# Shaping a nanobody against a Bacteroidota sigma factor

The target, an RNA polymerase sigma factor from Bacteroidota: MTDQEYIAGIVAGDKQAFARLYRHYHDKIFSTAFHYLRIDEDAEELTQDVFVELFRSASKYNFKASLSTWIYRITVNKCLDKLRYQKAKKRFALVTQFFRHEHHDLADTGPPNAAQDEAVAALHRAIDKLPDKQKTALILTQIEELSIKEAAGIMDISAKAVESLTQRAKANLRQLLKK

The starting nanobody: QVQLVESGGGLVQAGGSLRLSCAASGNNSLLQPIGWYRQTPGSQRELVATILEIVDYPAGNTNYVDSVKGRFTISGDNAKNTVYLQMSSLKPEDTAVYYCNLQKIKLRRGSDKDYWGQGTQVTVSS

In silico complex, binder last:
């Protein structure tokens, strides 16, 4: 199904077009959101929010970027907004952050050994500490395995800037994981 | 396209040493076990040693099969994207084809995607 067919169907109220878009993109959006938010319930809620935004904004989509790029832009922006809101709550002295930032990555790895699971958990904690642009470049290129060109389009920066952010992200991760 | 190129095999007398190299190219992952396996004709492939590569740096946890502990050392060189197996005090029973393996792990969903090198022969004469 082409980008044009998806959008035309959604604008016309075609429930089958929306269902096909949902099935095609749900897991991609969820995976991306999970690497920002780290809690399954939060990632699923954000995924649903992305689909609500897609439905409301479909008539405004102008085809200058691919549908995939547009969906990932919405996803990344909503993830970063949620993280900024959470940080602002902490600074305003709301106190229960330890209960909301638990990392639950063990259930999906099918763990053959505990040392590997601990390394995965440590890596996720280090990713959580990256500056936003470095975190986004790393998630898109290294975790979601999008091309540098695709990530550059999503982030609205040059391919060279994506490469630089990714290298800086890796350098920061190495320093964080030495501790 | 991950590619693994092994080198450093050969013929050596018992008690001697060899260093195997595994150069990786084509794909970088944030977390991946890299290891050495060996196989003799008629046997299953046996794990020898592994090291976790974390953010292109093979300096994570190491594991060894008991028969090589104290004699073999796995290490990495981040600058060369290369993992080494330093084999010392070699015995005739170490004679085998040695394979490099890289396992790509997805951080949320586990991955069973394995990459193997072509193998390098190690022969230890008595």
């Amino acid at each position: 199904m082409t980008d044009q067919e998806y959008i035309a169907g959604i604008v016309a109220g075609d429930k089958q077009a929306f269902a096909r878009l949902y099935r095609h993109y749900h897991d991609k959006i969820f995976s991306t959101a999970f690497h920002y938010l780290r809690i399954d319930e939060d990632a699923e809620e954000l995924t649903q929010d992305v689909f609500v935004e897609l439905f409301r904004s479909a008539s405004k989509y102008n085809f200058k970027a691919s549908l995939s790029t547009w969906i990932y832009r919405i996803t990344v922006n909503k993830c970063l907004d949620k993280l900024r809101y959470q940080k602002a709550k902490k600074r305003f002295a709301l106190v229960t952050q330890f209960f909301r930032h638990e990392h639950h990555d063990l259930a999906d790895t099918g763990p053959p050994n505990a040392a590997q699971d601990e390394a995965v958990a440590a890596l996720h904690r280090a990713i959580d500490k990256l500056p936003d642009k470095q975190k986004t470049a790393l998630i898109l290129t290294q975790i979601e395995e999008l091309s540098i060109k695709e990530a550059a389009g999503i982030m609205d920066i040059s391919a060279k800037a994506v490469e630089s952010l990714t290298q800086r992200a890796k350098a920061n991760l190495r320093q964080l994981l030495k501790k | 396209q991950v590619q693994l190129v092994e080198s450093g095999g050969g013929l050596v007398q018992a008690g001697g040493s060899l260093r195997l190299s595994c150069a990786a190219s084509g794909n970088n992952s944030l977390l991946q076990p890299i290891g050495w396996y060996r196989q003799t004709p008629g046997s299953q492939r046996e794990l020898v040693a592994t090291i976790l590569e974390i953010v292109d740096y093979p300096a994570g946890n190491t594991n060894y099969v008991d028969s090589v502990k104290g004699r073999f050392t796995i290490s990495g060189d981040n600058a060369k994207n290369t993992v080494y197996l330093q084999m010392s005090s070699l015995k005739p029973e170490d004679t085998a084809v040695y394979y490099c393996n890289l396992q790509k792990i997805k951080l949320r969903r586990g991955s069973d995607k394995d990459y193997w090198g072509q193998g390098t022969q190690v022969t230890v004469s008595s």

Every structure and binding change here is a computer model's forecast, not an experimental observation. Numbering runs sequentially along each chain, without an antibody scheme.

The site is mostly helical. In CDR1, binder Leu30 rests against target Leu123, Leu138, Gln142 and Ile143, and binder Leu31 against Ala119 and Val120. In CDR2, Val55 meets target Lys170, Leu173 and Arg174, while Asp56 forms a salt bridge with Lys170. In CDR3, Lys104 pairs with target Glu145, Ile105 lies on Gln116, Leu107 on Val120, Leu123 and His124, and Arg108 on Phe30 and Phe34.

This is the initial working design. Each variant is built from, and compared with, the working design of the moment.

## L31F/G110D

What follows from an aromatic ring in CDR1 and an acid in CDR3?

Prediction: L31F/G110D is expected to be a weaker binder. Binder Leu31 sits on target Ala119 and Val120, while Gly110 grazes target Asp108 and Thr109. The variant has no reliable pose, so crowding by the ring and repulsion between acids are only possibilities. Neither mutation is kept.

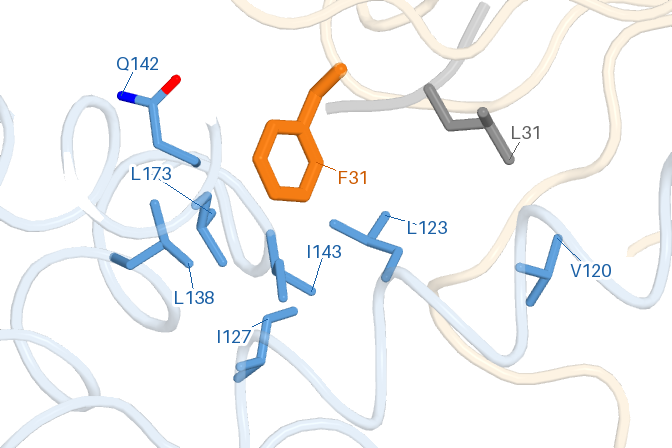
L31F near target Val120, Leu123 and Ile143, with the old side chain gray, the new one orange and target residues blue. Here and below, any dashes link polar atoms that lie close in one sampled model; a bond that most other predictions lack is treated as absent in the text.

## D112N

Does removing a charge at the edge of CDR3 matter?

Prediction: With D112N, computed binding goes up. Binder Asp112 has no steady contact, whereas Asn112 brushes target Ala107, Asp108 and Thr109. Binder Lys106 also gains a salt bridge to target Glu145. A neutral amide may be easier to accommodate near the target's acidic Asp108. D112N enters the working design.

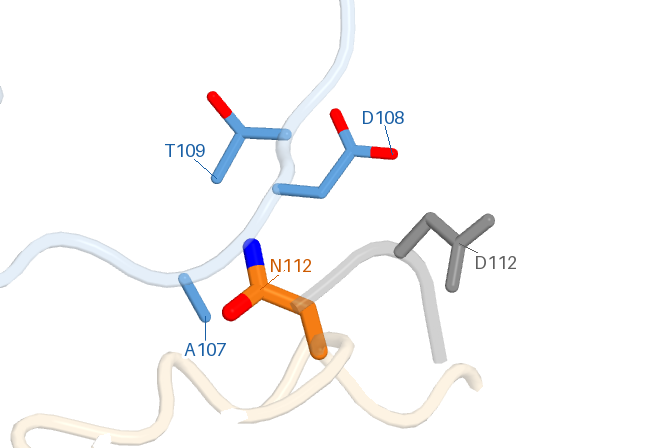
D112N beside target Ala107, Asp108 and Thr109.

## L52Y/L107F/R109T

How does the site respond to two rings and a shorter residue at 109?

Prediction: L52Y/L107F/R109T is predicted to be strongly deleterious. In the working design, binder Leu107 nestles against target Val120, Leu123 and Ile143, its backbone hydrogen-bonded to His35. Binder Arg109 leans on target Phe30, and Leu52 is peripheral. No convincing placement emerges for the variant, so the cause is unresolved and all three mutations are dropped.

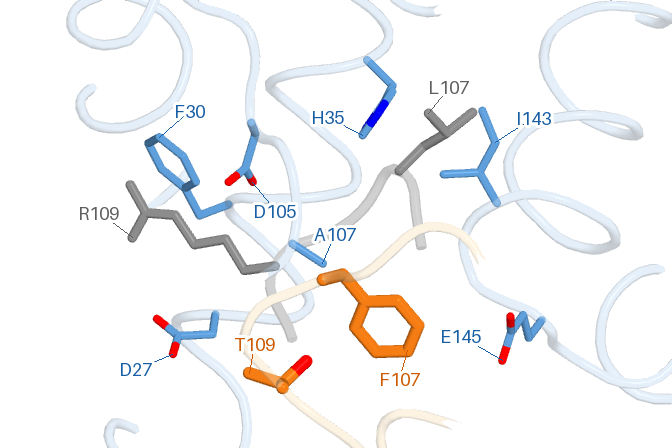
L107F/R109T laid onto the earlier design's pose, near target Phe30, His35 and Ile143.

## Y57D/R108L

What happens when CDR2 gains an acid and CDR3 loses a positive charge?

Prediction: Y57D/R108L is expected to be a much weaker binder. Binder Tyr57 has no lasting contact, and Arg108 now only skims target Ser31, His35, Ile143 and Glu144. These sparse contacts do not explain the loss, and the variant's pose is too uncertain to help. The working design stands.

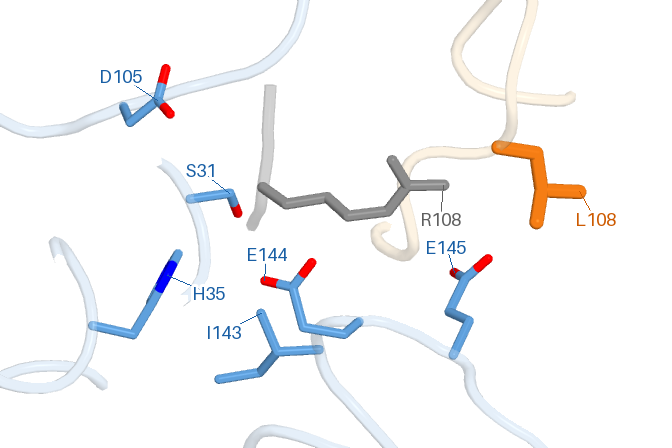
R108L laid onto the earlier design's pose, near target Ser31, His35 and Glu144.

## P33Q/R108L/S111P

And if R108L comes with a proline removed from CDR1 and another added to CDR3?

Prediction: The modelled interface improves with P33Q/R108L/S111P. Binder Gln33 hydrogen-bonds to target Gln116, which Pro33 only grazed. Leu108 settles on target Phe30, Ser31 and Phe34, a largely aromatic patch suited to a nonpolar side chain. Pro111 gives up serine's faint contact with target Asp108. The backbone of binder Leu107 now bonds to target His124, while Lys106 loses its salt bridge.

All three mutations are carried forward, though none can be credited alone. Evidently R108L can fare very differently with different partners.

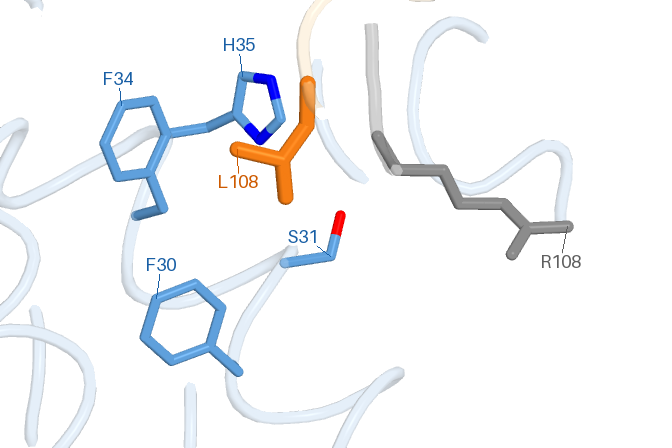
R108L with the old binder laid onto the new pose, beside target Phe30, Ser31, Phe34 and His35.

## I54S/L107Q

Can polar side chains stand in for these two aliphatic ones?

Prediction: Computed binding goes down sharply with I54S/L107Q. Binder Gln107 keeps the backbone bond to target His124 and lies against His35, Leu123 and His124, but leaves Val120 and Ile143. Ser54 loses isoleucine's light touch on target Ala119, and neighbouring Val55 loses its packing and backbone bond with target Arg174. Both loops give up contacts, so either mutation could be responsible. Neither is retained.

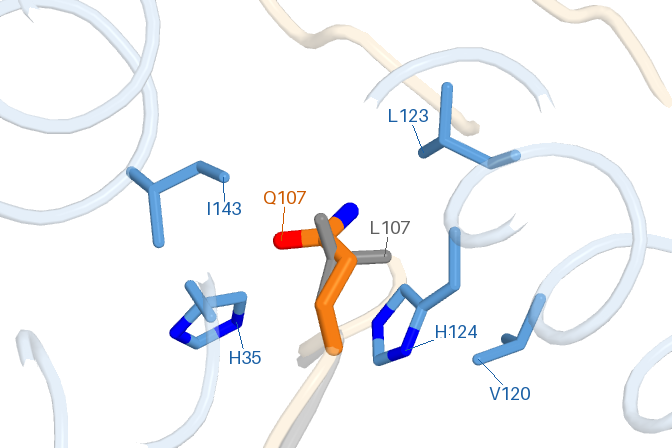
L107Q among target His35, Val120, Leu123, His124 and Ile143.

## D56S/L108I

What comes of trading an acid for serine and leucine for its isomer?

Prediction: D56S/L108I is predicted to be roughly neutral. Binder Asp56 forms salt bridges with target Lys170 and Arg174, whereas Ser56 merely brushes Arg174. Ile108 keeps the contacts with target Phe30, Ser31 and Phe34 and adds His35. Either the salt bridges contribute little or isoleucine offsets their loss. The working design is unchanged.

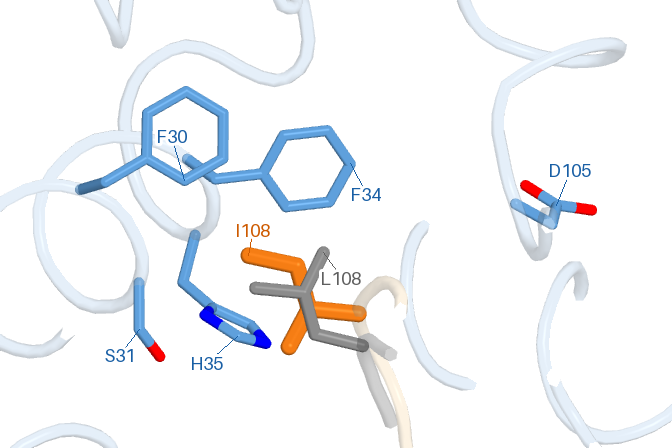
L108I beside target Phe30, Ser31, Phe34 and His35.

## D56W

What about a large aromatic residue at 56, on its own?

Prediction: The predicted effect of D56W is negative. Binder Trp56 lies against target Lys170, but the salt bridges to Lys170 and Arg174 are gone. Since the serine design also lacks them, bulk may add to the cost, or Ile108 may have compensated there. Asp56 stays.

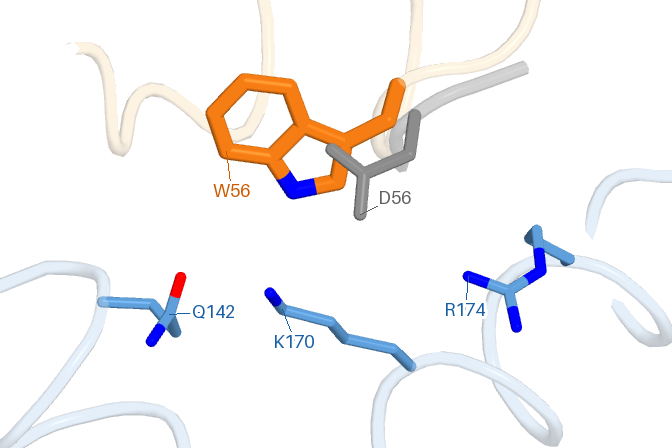
D56W near target Gln142, Lys170 and Arg174.

## L31F/L107Y/N112S

How do aromatics at both 31 and 107 fare, with serine at 112?

Prediction: L31F/L107Y/N112S is expected to be a far weaker binder. Binder Leu31 and Leu107 both rest on target Val120, while Asn112 just reaches Gln116. The variant cannot be placed with confidence. Rings may crowd this shared surface, as earlier designs containing Phe31 or Phe107 also suggest, but none isolates that effect. These mutations are discarded.

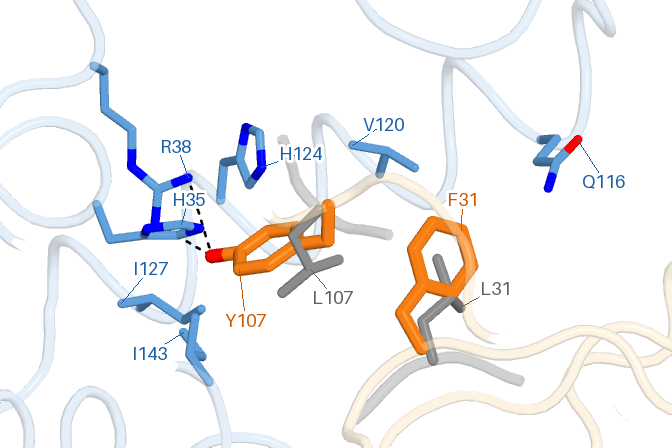
L107Y and L31F near target His35, Val120, His124 and Ile143.

## L30W/Q33T

What do tryptophan at 30 and threonine at 33 do for CDR1?

Prediction: The modelled interface deteriorates severely with L30W/Q33T. Binder Leu30 fits among target Leu123, Leu138, Gln142 and Ile143, and Gln33 hydrogen-bonds to Gln116. Tryptophan may be too large and threonine too short, although there is no dependable pose to confirm either idea. Leu30 and Gln33 remain.

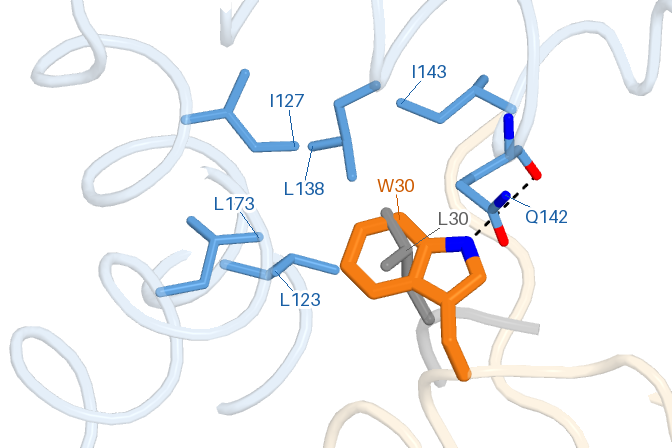
L30W among target Leu123, Leu138, Gln142 and Ile143.

## K106R

Does the kind of positive side chain at 106 matter?

Prediction: K106R leaves computed binding essentially unchanged. Either residue at binder position 106 makes only glancing contact with target Val120. Swapping like charges on the fringe plausibly changes little, and the working design keeps lysine.

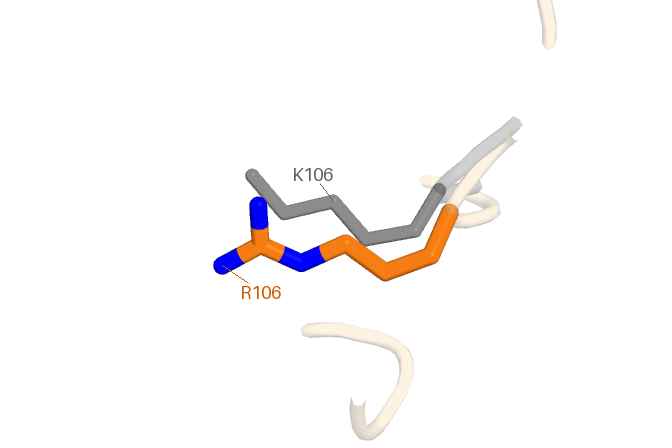
K106R, with no target residue close enough to be drawn.

## V55L/L107S

What if position 55 grows while 107 shrinks?

Prediction: V55L/L107S is predicted to be highly deleterious. Binder Leu55 still meets target Leu173 and Arg174, but loses valine's contact with Lys170 and backbone bond to Arg174. Binder Asp56 also parts from Lys170. Ser107 abandons target Val120, Leu123 and Ile143 and loses the backbone bond to His124, only skimming Phe34, His35 and His124. Binder Leu31 gains contact with target Leu123, apparently too little to compensate. The variant is set aside.

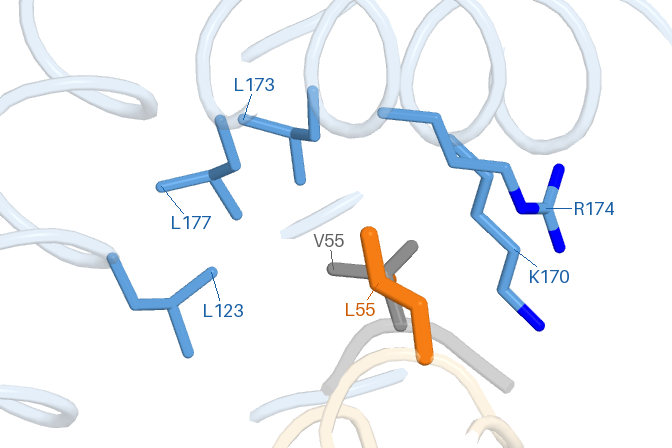
V55L beside target Lys170, Leu173, Arg174 and Leu177.

## L30M/L52D/Q103N

How does methionine at 30 combine with an acid at 52 and a shorter amide at 103?

Prediction: With L30M/L52D/Q103N, computed binding goes down steeply. Binder Met30 retains target Leu123, Leu138 and Gln142 but misses Ile143. Asp52 loses leucine's light contact with target Ala115 and Ala119, and Asn103 no longer reaches Gln116. Elsewhere, binder Asn28 meets target Gln142 and Asn112 hydrogen-bonds to Gln116. These modest shifts do not fully explain so large a drop. Nothing is carried forward.

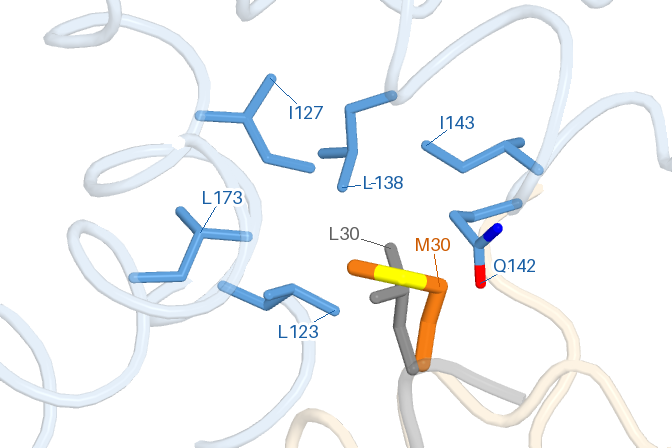
L30M among target Leu123, Leu138, Gln142 and Ile143.

## L52G/Q103F/L108T

What results from trimming two leucines and adding a ring at 103?

Prediction: The predicted effect of L52G/Q103F/L108T is strongly negative. Binder Thr108 keeps target Ser31 but loses Phe30 and Phe34, perhaps being too short and polar to cover them. Gly52 has no steady contact, and Phe103, like glutamine, only grazes target Gln116. The whole pose shifts, with binder Leu107 switching its backbone bond from target His124 to His35. The working design stays as it is.

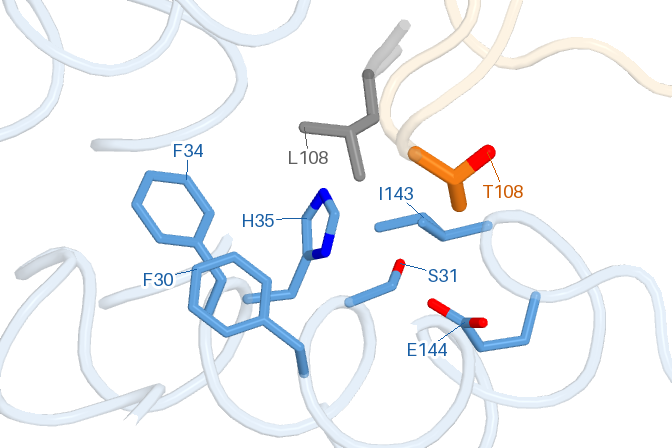
L108T near target Phe30, Ser31, Phe34 and His35.

## Q103L/L107A/L108Y

Can CDR3 redistribute its bulk, with less at 107 and more at 108?

Prediction: Q103L/L107A/L108Y is expected to be a weaker binder. Binder Ala107 touches target His124 and keeps the backbone bond, but loses Val120, Leu123 and Ile143. Tyr108 lies on target Ser31 and His35, no longer on the phenylalanines. Leu103 remains marginal beside target Gln116. Lost hydrophobic packing is a likely cause, and the mutations are not adopted.

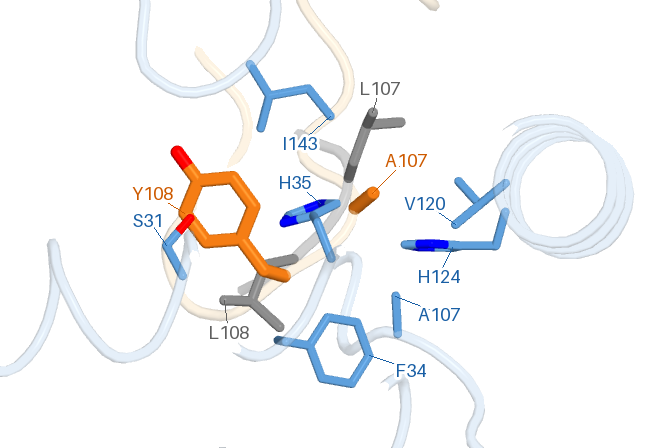
L107A/L108Y near target Phe34, His35, Val120 and His124.

## P58F/L108I

How does L108I fare beside a different CDR2 mutation?

Prediction: P58F/L108I is predicted to be beneficial. Binder Ile108 covers target Phe30, Ser31 and Phe34 just as leucine does, and neither proline nor phenylalanine at 58 has a steady target contact. The contacts at these positions therefore do not explain the gain, and neither mutation is tested alone. Both join the working design.

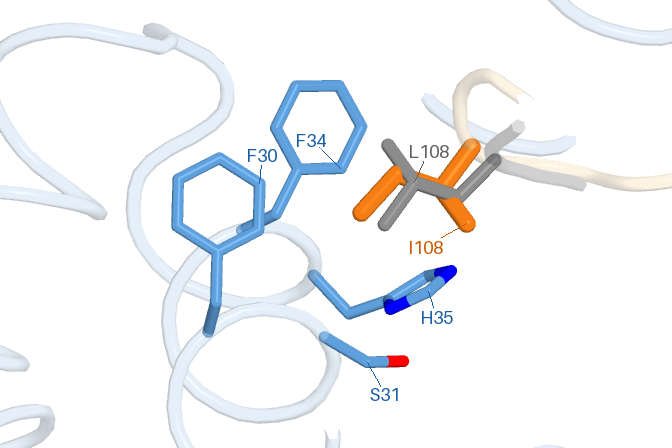
L108I against target Phe30, Ser31, Phe34 and His35.

## The resulting nanobody

The best design overall carries P33Q/P58F/R108I/S111P/D112N: QVQLVESGGGLVQAGGSLRLSCAASGNNSLLQQIGWYRQTPGSQRELVATILEIVDYFAGNTNYVDSVKGRFTISGDNAKNTVYLQMSSLKPEDTAVYYCNLQKIKLIRGPNKDYWGQGTQVTVSS

It is expected to be a much stronger binder than the start, though its modelled interface is only moderately certain.

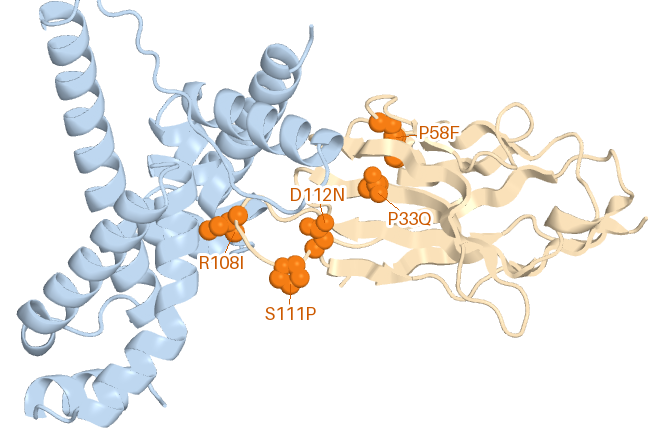
The final complex, target pale blue and binder pale orange, with side chains that differ from the start as orange spheres.

## What this target wants

The predictions favor medium-sized aliphatic side chains on the target's helices. Binder Leu30 meets target Leu138, Gln142 and Ile143, Leu31 meets Ala119 and Val120, and Ile105 lies on Gln116. Leu107 covers target Val120, Leu123 and Ile143, with a backbone bond to His124. Isoleucine or leucine at binder position 108 suits target Phe30 and Phe34, while Val55 sits on Lys170, Leu173 and Arg174, its backbone bonded to the arginine.

Around this core, the final model pairs binder Asp56 with target Lys170 and Arg174, Lys104 with Glu145, and Arg109 with Asp40. Binder Gln103, rather than Gln33, now hydrogen-bonds to target Gln116. Asparagine is favored over aspartate at binder position 112, while 106 accepts lysine or arginine.

The predictions argue against tryptophan at binder position 56, rings at 30, 31 or 107, small or polar residues at 107, and threonine or tyrosine at 108. Apart from D56W, these warnings come from combined mutations, so they are patterns to test individually.